The target was a bacterial SRPBCC family protein.

Target sequence: MCCHPITTPFSITRTAHTTATPDQVMPLILDFHEWELWSPWEGLDPQLNRRCTGPDSGVGAKYGWSGNATAGEGTMEITAATDTSADIALHFTKPFTADNRVRIAVPPSASGGSDLTWTMSGENTLPARFFFAVFRMEKTLAKQFDRGLAQLAAVVEGGTQR

Starting minibinder sequence: GPPPNPFMLRVIRIRDGDFTDEDAEDSARALRRLPRGSADARHFLEAMHAAFEDAIRQGEDTEMIRRLRDKAAERLRSL

This is the structural model for those sequences.
Amino acid sequence: MCCHPITTPFSITRTAHTTATPDQVMPLILDFHEWELWSPWEGLDPQLNRRCTGPDSGVGAKYGWSGNATAGEGTMEITAATDTSADIALHFTKPFTADNRVRIAVPPSASGGSDLTWTMSGENTLPARFFFAVFRMEKTLAKQFDRGLAQLAAVVEGGTQR
Amino acid sequence: GPPPNPFMLRVIRIRDGDFTDEDAEDSARALRRLPRGSADARHFLEAMHAAFEDAIRQGEDTEMIRRLRDKAAERLRSL
């Protein structure tokens, strides 16, 4: 008798607002080289191997990393884009495999500027469910997305004051 | 930096001072609930131990990171 574990779907969405227009925001999302300006995820591994390949920006742009046991391994690829959105395939290969879908959307806001939405979704295998149980992943990811969106807004608004 | 996996996220929270004794106890309770004799649970605990051992080696040698590493090792022995 064999029982196969079933996957558990998850989705996490955070939002923010900026006075900047979609045209000002989207270039920072569509080019992985620009993510260092705003991404909340500076790693702990100073020896991290990272590489951008494919087009410099937009559909087909790819980012890969390989680090120590903490940083793990994975890739991102922009799979679709519009004037106000990017879809990104996120693939972790170490310490466990996982495939997640990321969408960052930047529609014009009715109040001016843009509304920013960061959504990450996927299916958790049995080992990944232990991550959610032990580490309360939803709250942690939400906080990191909030920080990233705030930093993105600050960069595009020229929010660093001198 | 790359999108963080859960171990990296936990190290970031501890570095930022955003991880309390209550958070550590919640993790300890979840570790105790891992299924006995599960190969997947064993693999998770081995990955957890290795990740926090590497974090310590890279300079994140704090009381809280050591506690998490040690709890993974303890649970591995009792799994």
């Amino acid at each position: 008798m064999c029982c196969h574990p079933i996957t558990t779907p998850f989705s996490i969405t955070r939002t923010a607002h900026t006075t900047a227009t979609p045209d000002q925001v989207m270039p920072l999302i569509l080019d992985f080289h620009e993510w260092e300006l705003w991404s909340p995820w500076e790693g702990l591994d100073p020896q991290l191997n990272r590489r951008c390949t494919g087009p410099d920006s937009g559909v087909g742009a790819k980012y890969g990393w390989s680090g120590n046991a903490t940083a793990g391994e994975g890739t991102m690829e922009i799979t679709a884009a519009t004037d106000t959105s990017a879809d990104i395939a996120l693939h972790f290969t170490k310490p466990f495999t996982a495939d997640n879908r990321v969408r960052i959307a930047v529609p014009p806001s009715a109040s001016g500027g843009s509304d920013l939405t960061w959504t990450m979704s996927g299916e958790n295998t049995l080992p990944a469910r232990f991550f959610f149980a032990v580490f309360r992943m939803e709250k942690t990811l939400a906080k990191q997305f909030d920080r990233g969106l705030a930093q993105l807004a600050a960069v595009v608004e020229g929010g660093t004051q001198r | 930096g790359p999108p963080p996996n859960p171990f990296m996220l936990r190290v970031i929270r501890i570095r930022d001072g955003d991880f309390t004794d209550e958070d550590a106890e919640d993790s300890a309770r979840a570790l105790r609930r891992l299924p006995r004799g599960s190969a997947d649970a064993r693999h998770f605990l081995e990955a957890m131990h290795a990740a926090f051992e590497d974090a310590i080696r890279q300079g994140e040698d704090t009381e809280m990171i050591r506690r998490l590493r040690d709890k993974a090792a303890e649970r591995l022995r009792s799994l």

All structures and binding outcomes here were predicted by computer, not measured.

## Step 1: p.Ile12Thr

Binder Ile12, in helix 1, only grazed target Glu42. With threonine there, the design was predicted to bind far more weakly, and the start remained the incumbent, the best design so far. The variant could not be placed reliably on the target. So slight a contact hardly explained the loss, though threonine may have destabilized the helix.

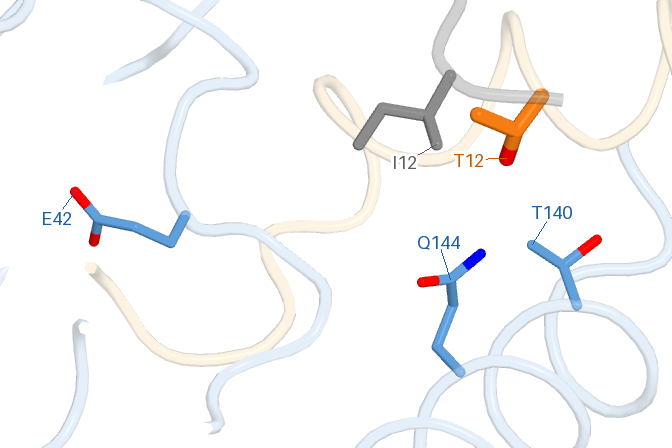
The p.Ile12Thr site, with the old side chain gray, the new one orange, and target Glu42, Thr140 and Gln144 blue. Throughout, dashed lines are the polar contacts of just the one model drawn; the text follows the consensus of the predictions, so the two can differ.

## Step 2: p.Met8Tyr + p.Met48Val

Binder Met8, in helix 1, lay against target Gly43, Thr70 and Ala71, while Met48, in helix 3, touched target Phe135. The pair was predicted to be very harmful and was dropped. No dependable complex emerged. A rigid ring at 8 or a short, branched residue at 48 could have been responsible.

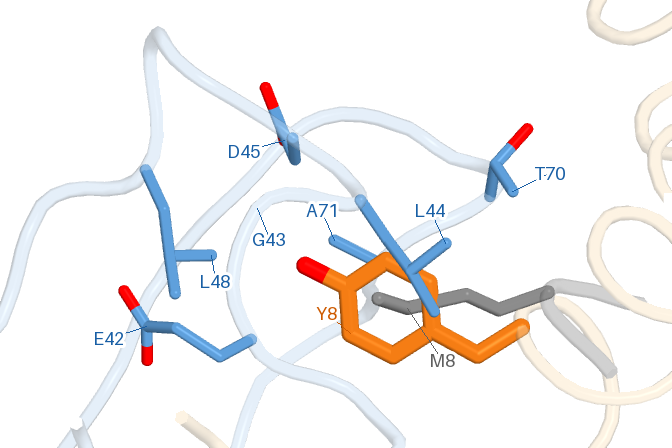
The p.Met8Tyr site beside target Gly43, Leu44, Thr70 and Ala71.

## Step 3: p.Asp18Lys

Asp18, in a binder loop, formed a salt bridge with target Lys143. Predicted binding became far weaker, and aspartate stayed. The modelled arrangement was uncertain, but reversing the charge probably turned attraction into repulsion.

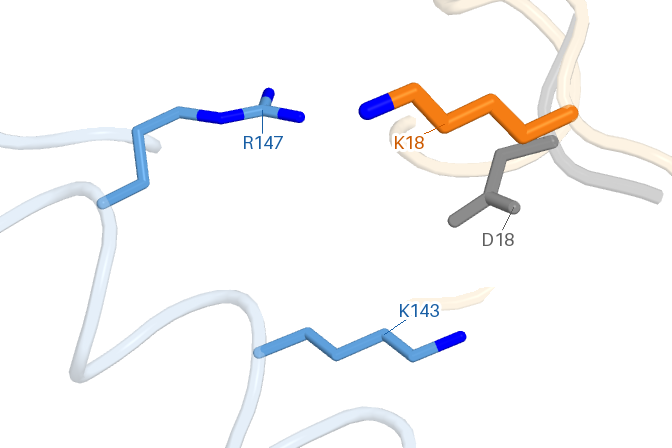
The p.Asp18Lys site with target Lys143 and Arg147.

## Step 4: p.Ala47Ser

Binder Ala47, in helix 3, rested on target Phe96. The serine variant was predicted to bind far more tightly and became the incumbent. Ser47 only brushed target Pro95 and Phe96, but binder His43 gained a hydrogen bond to the Pro95 backbone, while helix 1 lost contacts with target Thr140 and Gln144. The small polar residue may have let helix 3 settle better, although the contacts did not explain so large a gain.

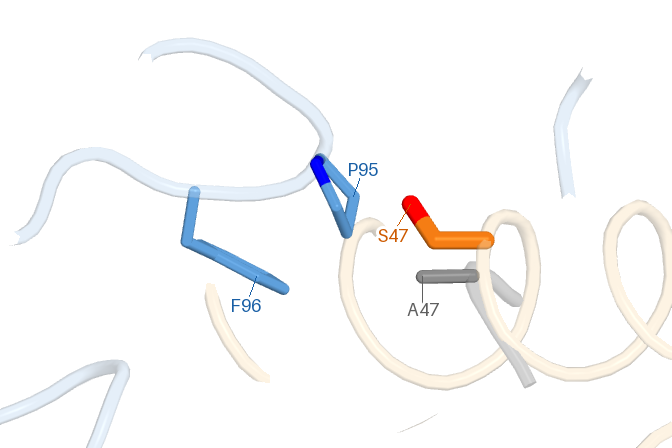
The p.Ala47Ser site next to target Pro95 and Phe96.

## Step 5: p.Ala51Val

Further along helix 3, the backbone of binder Ala51 hydrogen-bonded to target Thr70. Valine was predicted to be harmful and was not kept. It pressed against Thr70, while binder Asn5 lost its hydrogen bond to that residue and its contacts with target Phe92 and Pro95. The extra bulk probably disturbed the fit around Thr70.

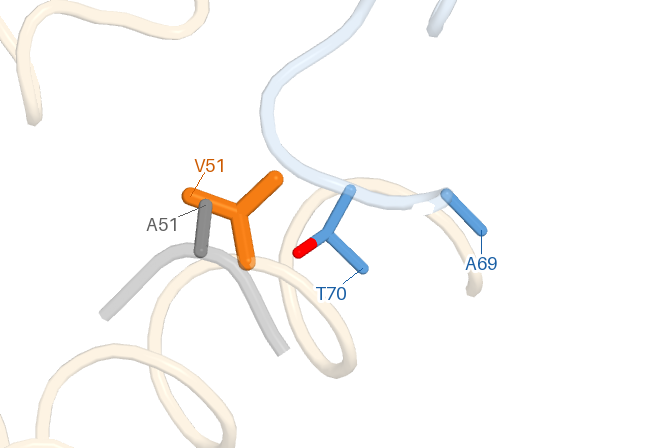
The p.Ala51Val site with target Ala69 and Thr70.

## Step 6: p.Arg13Ala

In the incumbent, Arg13 of helix 1 hydrogen-bonded to the backbone of target Arg136, close to that residue's positive charge. Alanine was predicted to be helpful and was carried forward. Ala13 touched target Thr140, and binder Ile12 reached target Gln144. Relief of repulsion plausibly outweighed the lost hydrogen bond, even though binder Arg15 now approached the like-charged target Arg147.

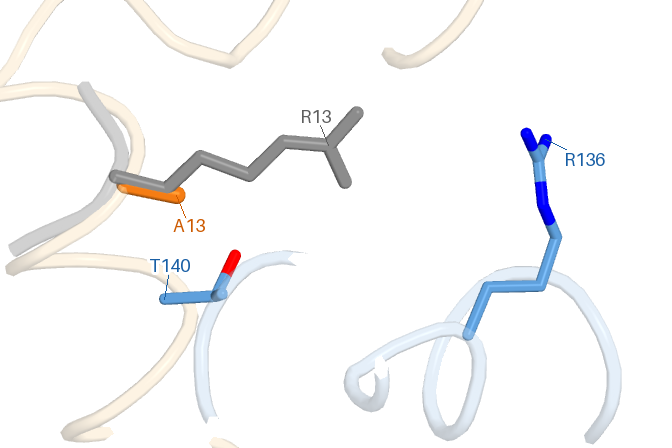
The p.Arg13Ala site near target Arg136 and Thr140.

## Step 7: p.Arg10Ile + p.Asp23Thr

Binder Arg10, in helix 1, skimmed target Phe135 and Met137, and Asp23, in helix 2, made a salt bridge with target Arg136. Predicted binding hardly changed, so the incumbent stood. Ile10 met target Phe131 and Phe135, and Thr23 also touched Phe135. New nonpolar contact may have offset the lost salt bridge.

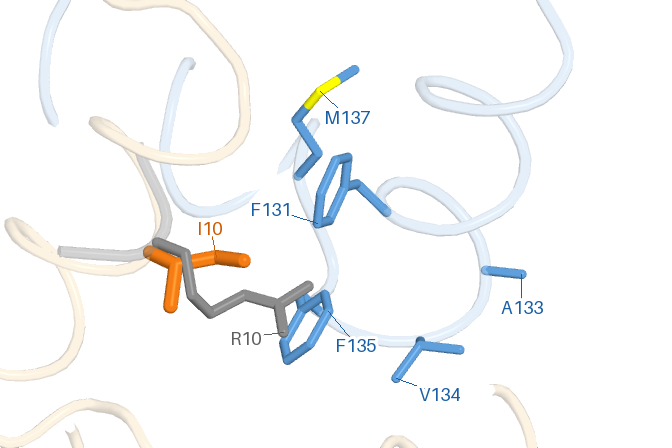
The p.Arg10Ile site among target Phe131, Phe135 and Met137.

## Step 8: p.Met8Arg + p.Leu9Ala

Binder Met8 contacted target Leu44 and Thr70, and its neighbour Leu9 leaned on target Met137, Thr140 and Leu141. The double mutant was predicted to bind more tightly and took over as incumbent. Arg8 kept methionine's contacts, adding a salt bridge to target Asp45 and a hydrogen bond to the backbone of target Trp41. Ala9 gave up leucine's packing, but its backbone bonded to target Gln144. Arginine's long stem and charged tip seemed suited to this partly nonpolar, partly acidic loop, though neither mutation was tested alone.

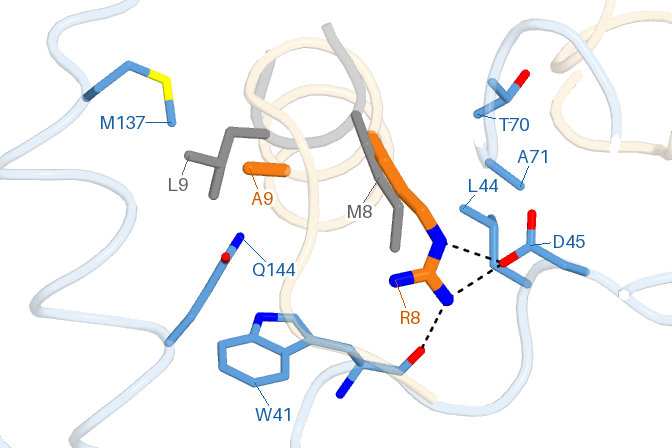
The p.Met8Arg + p.Leu9Ala sites with target Trp41, Leu44, Asp45, Thr70 and Gln144.

## Step 9: p.Arg10Val

Binder Arg10 now lay on target Phe135, hydrogen-bonding to its backbone and to target Thr140. Valine was predicted to be harmless but offered no gain, and it was not adopted. It lost both bonds yet still touched Phe135, as binder Phe19 and Ser27 now did too. Arginine's polar bonds were apparently replaceable.

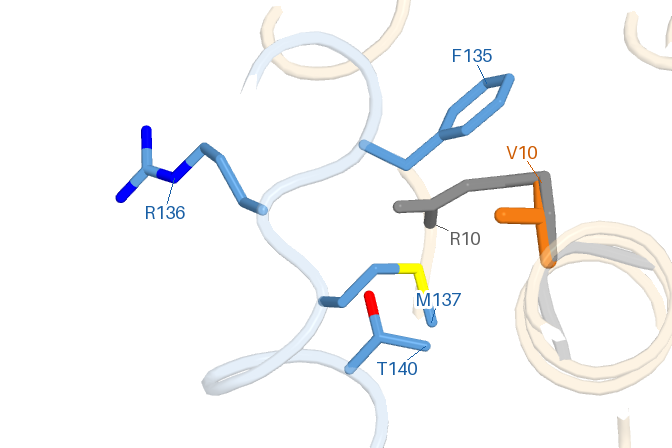
The p.Arg10Val site beside target Phe135 and Thr140.

## Step 10: p.Arg8His

Binder Arg8 paired with target Asp45 and bonded to the Trp41 backbone. Histidine weakened predicted binding, so arginine stayed. His8 contacted target Leu44, Thr70 and Ala71 but made neither polar link, probably because it was shorter and largely uncharged.

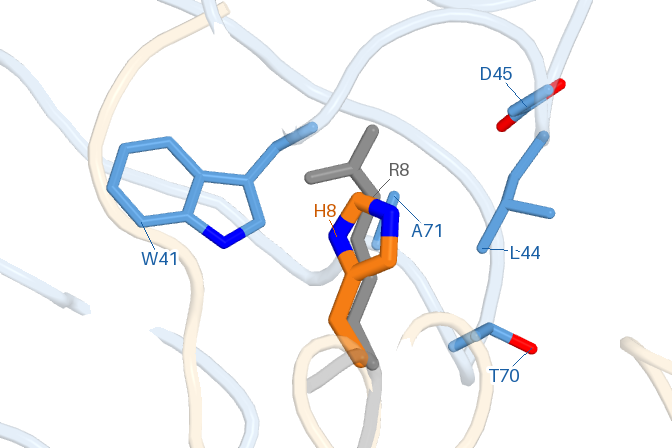
The p.Arg8His site with target Trp41, Leu44, Asp45 and Thr70.

## Step 11: p.Ile12Leu

Binder Ile12 by now sat against target Trp41 and Leu44. The leucine variant was predicted to bind about as well, and the incumbent was retained. Leu12 touched the same residues. Compared with threonine in the starting design, this suggested that nonpolar bulk mattered more than exact shape.

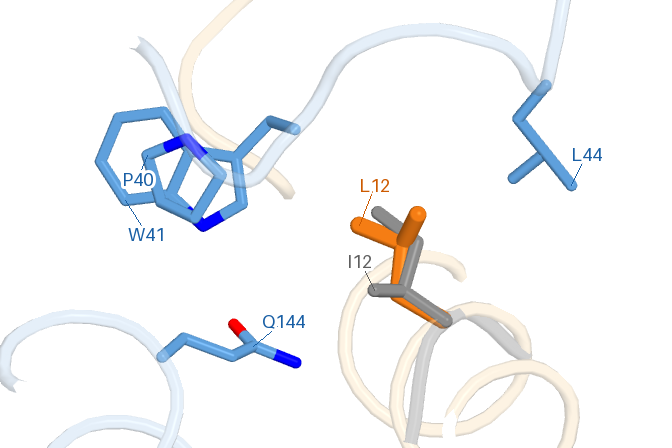
The p.Ile12Leu site next to target Trp41 and Leu44.

## Step 12: p.Ala51Ile

Binder Ala51 still held target Thr70 through a backbone hydrogen bond. Isoleucine was predicted to be very harmful and was discarded. It contacted target Ala69, Thr70 and Pro95, but binder Asn5, Ala55 and Gln58 lost hydrogen bonds to target Ala71, Thr70 and Leu44, respectively. Like valine, it seemed to wedge the surrounding surfaces apart.

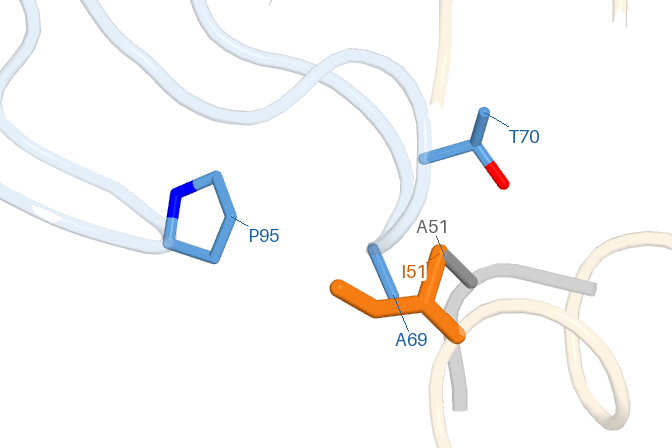
The p.Ala51Ile site among target Ala69, Thr70 and Pro95.

## Step 13: p.Asn5Phe

Asn5, in the binder's N-terminal loop, hydrogen-bonded to the backbone of target Thr70 and Ala71 and touched Phe92 and Pro95. The mutant was predicted to bind more weakly and was set aside. Phe5 kept only the Phe92 contact. The likely cost was the hydrogen bonding, which a phenyl ring could not supply.

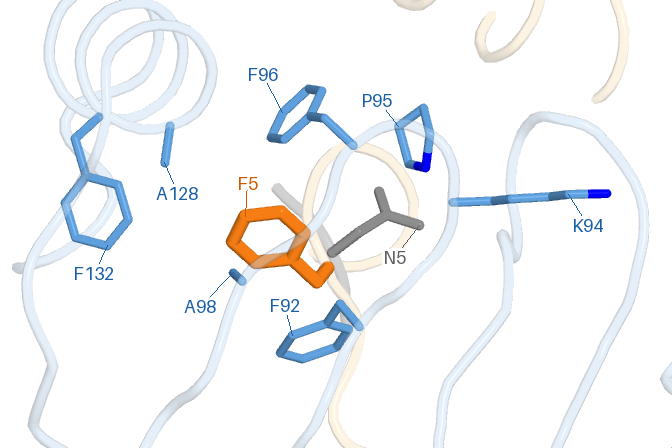
The p.Asn5Phe site near target Phe92, Pro95 and Phe96.

## Step 14: p.Ser27Leu

Binder Ser27, in helix 2, touched target Val134 and hydrogen-bonded to its backbone. The mutation was predicted to be neutral, and serine remained. Leu27 lay against target Val134 and Phe135, apparently an even trade of a hydrogen bond for nonpolar contact.

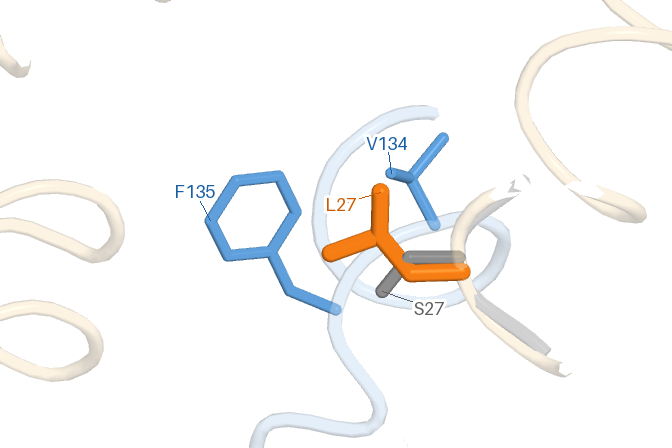
The p.Ser27Leu site with target Val134 and Phe135.

## Step 15: p.Pro3Ala + p.Arg8Met

Pro3, in the binder's N-terminal loop, nestled against target Trp41, Met76 and Leu90, while Arg8 held its salt bridge to target Asp45. Together the mutations were predicted to be harmful, and neither was kept. Ala3 touched target Trp65 and Met76, and binder Pro2 left target Leu48 and Trp65 for other aromatic residues. Met8 contacted target Trp41, Leu44, Thr70 and Ala71, with a backbone bond to Thr70 but no salt bridge. The lost charge, the shifted loop or both could have contributed.

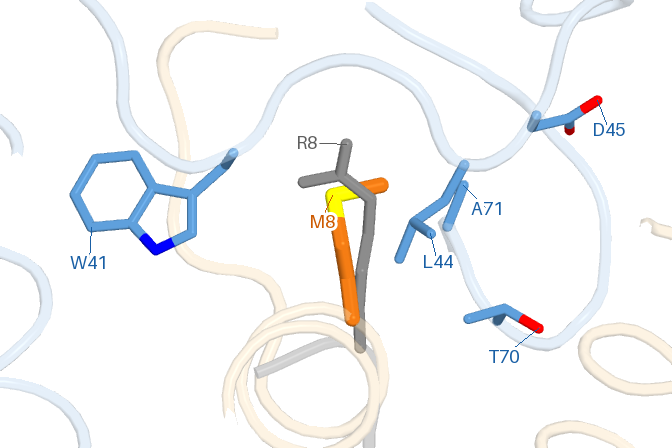
The p.Arg8Met site beside target Trp41, Leu44, Asp45 and Thr70.

## Step 16: p.Asp40Glu

Binder Asp40, in helix 3, touched target Phe130. Predicted binding was essentially unchanged, and the incumbent stayed. Glu40 also reached target Leu126, but a longer side chain of the same charge seemed to add little.

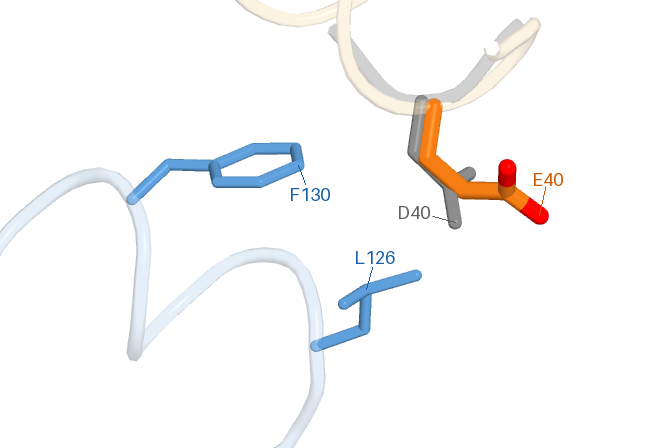
The p.Asp40Glu site with target Leu126 and Phe130.

## The best design and its lessons

The best design carried p.Met8Arg + p.Leu9Ala + p.Arg13Ala + p.Ala47Ser and was predicted to bind far more tightly than the start, through a confidently modelled interface.

Final sequence: GPPPNPFRARVIAIRDGDFTDEDAEDSARALRRLPRGSADARHFLESMHAAFEDAIRQGEDTEMIRRLRDKAAERLRSL

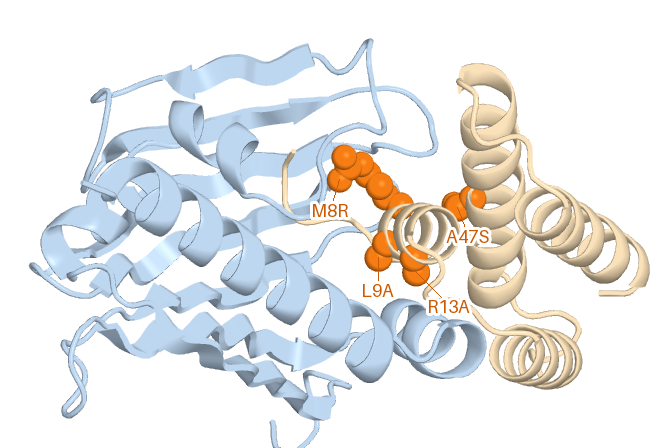
The final complex, with the target pale blue, the binder pale orange and side chains differing from the start as orange spheres.

In the modelled complex, binder Pro2 to Pro4 met a hydrophobic region including target Trp41, Tyr63 and Trp65, while binder Phe7, Phe44, Met48 and Phe52 gathered around target Phe135. None of these binder residues was mutated alone, so their importance was inferred from structure.

Among binder positions, the predictions favored hydrogen-bonding asparagine at 5, arginine at 8 facing target Asp45, a bulky aliphatic residue at 12, and aspartate at 18 near target Lys143 and Arg147. They also favored small residues: serine at 47, alanine at 13 and 51, and alanine at 9 when paired with Arg8. Positions 10, 27 and 40 tolerated the substitutions tried, as did 23 within a double mutant. The predictions argued against positive charge at 13 or 18, branched bulk at 51, threonine at 12, and giving up the polar links at 5 and 8.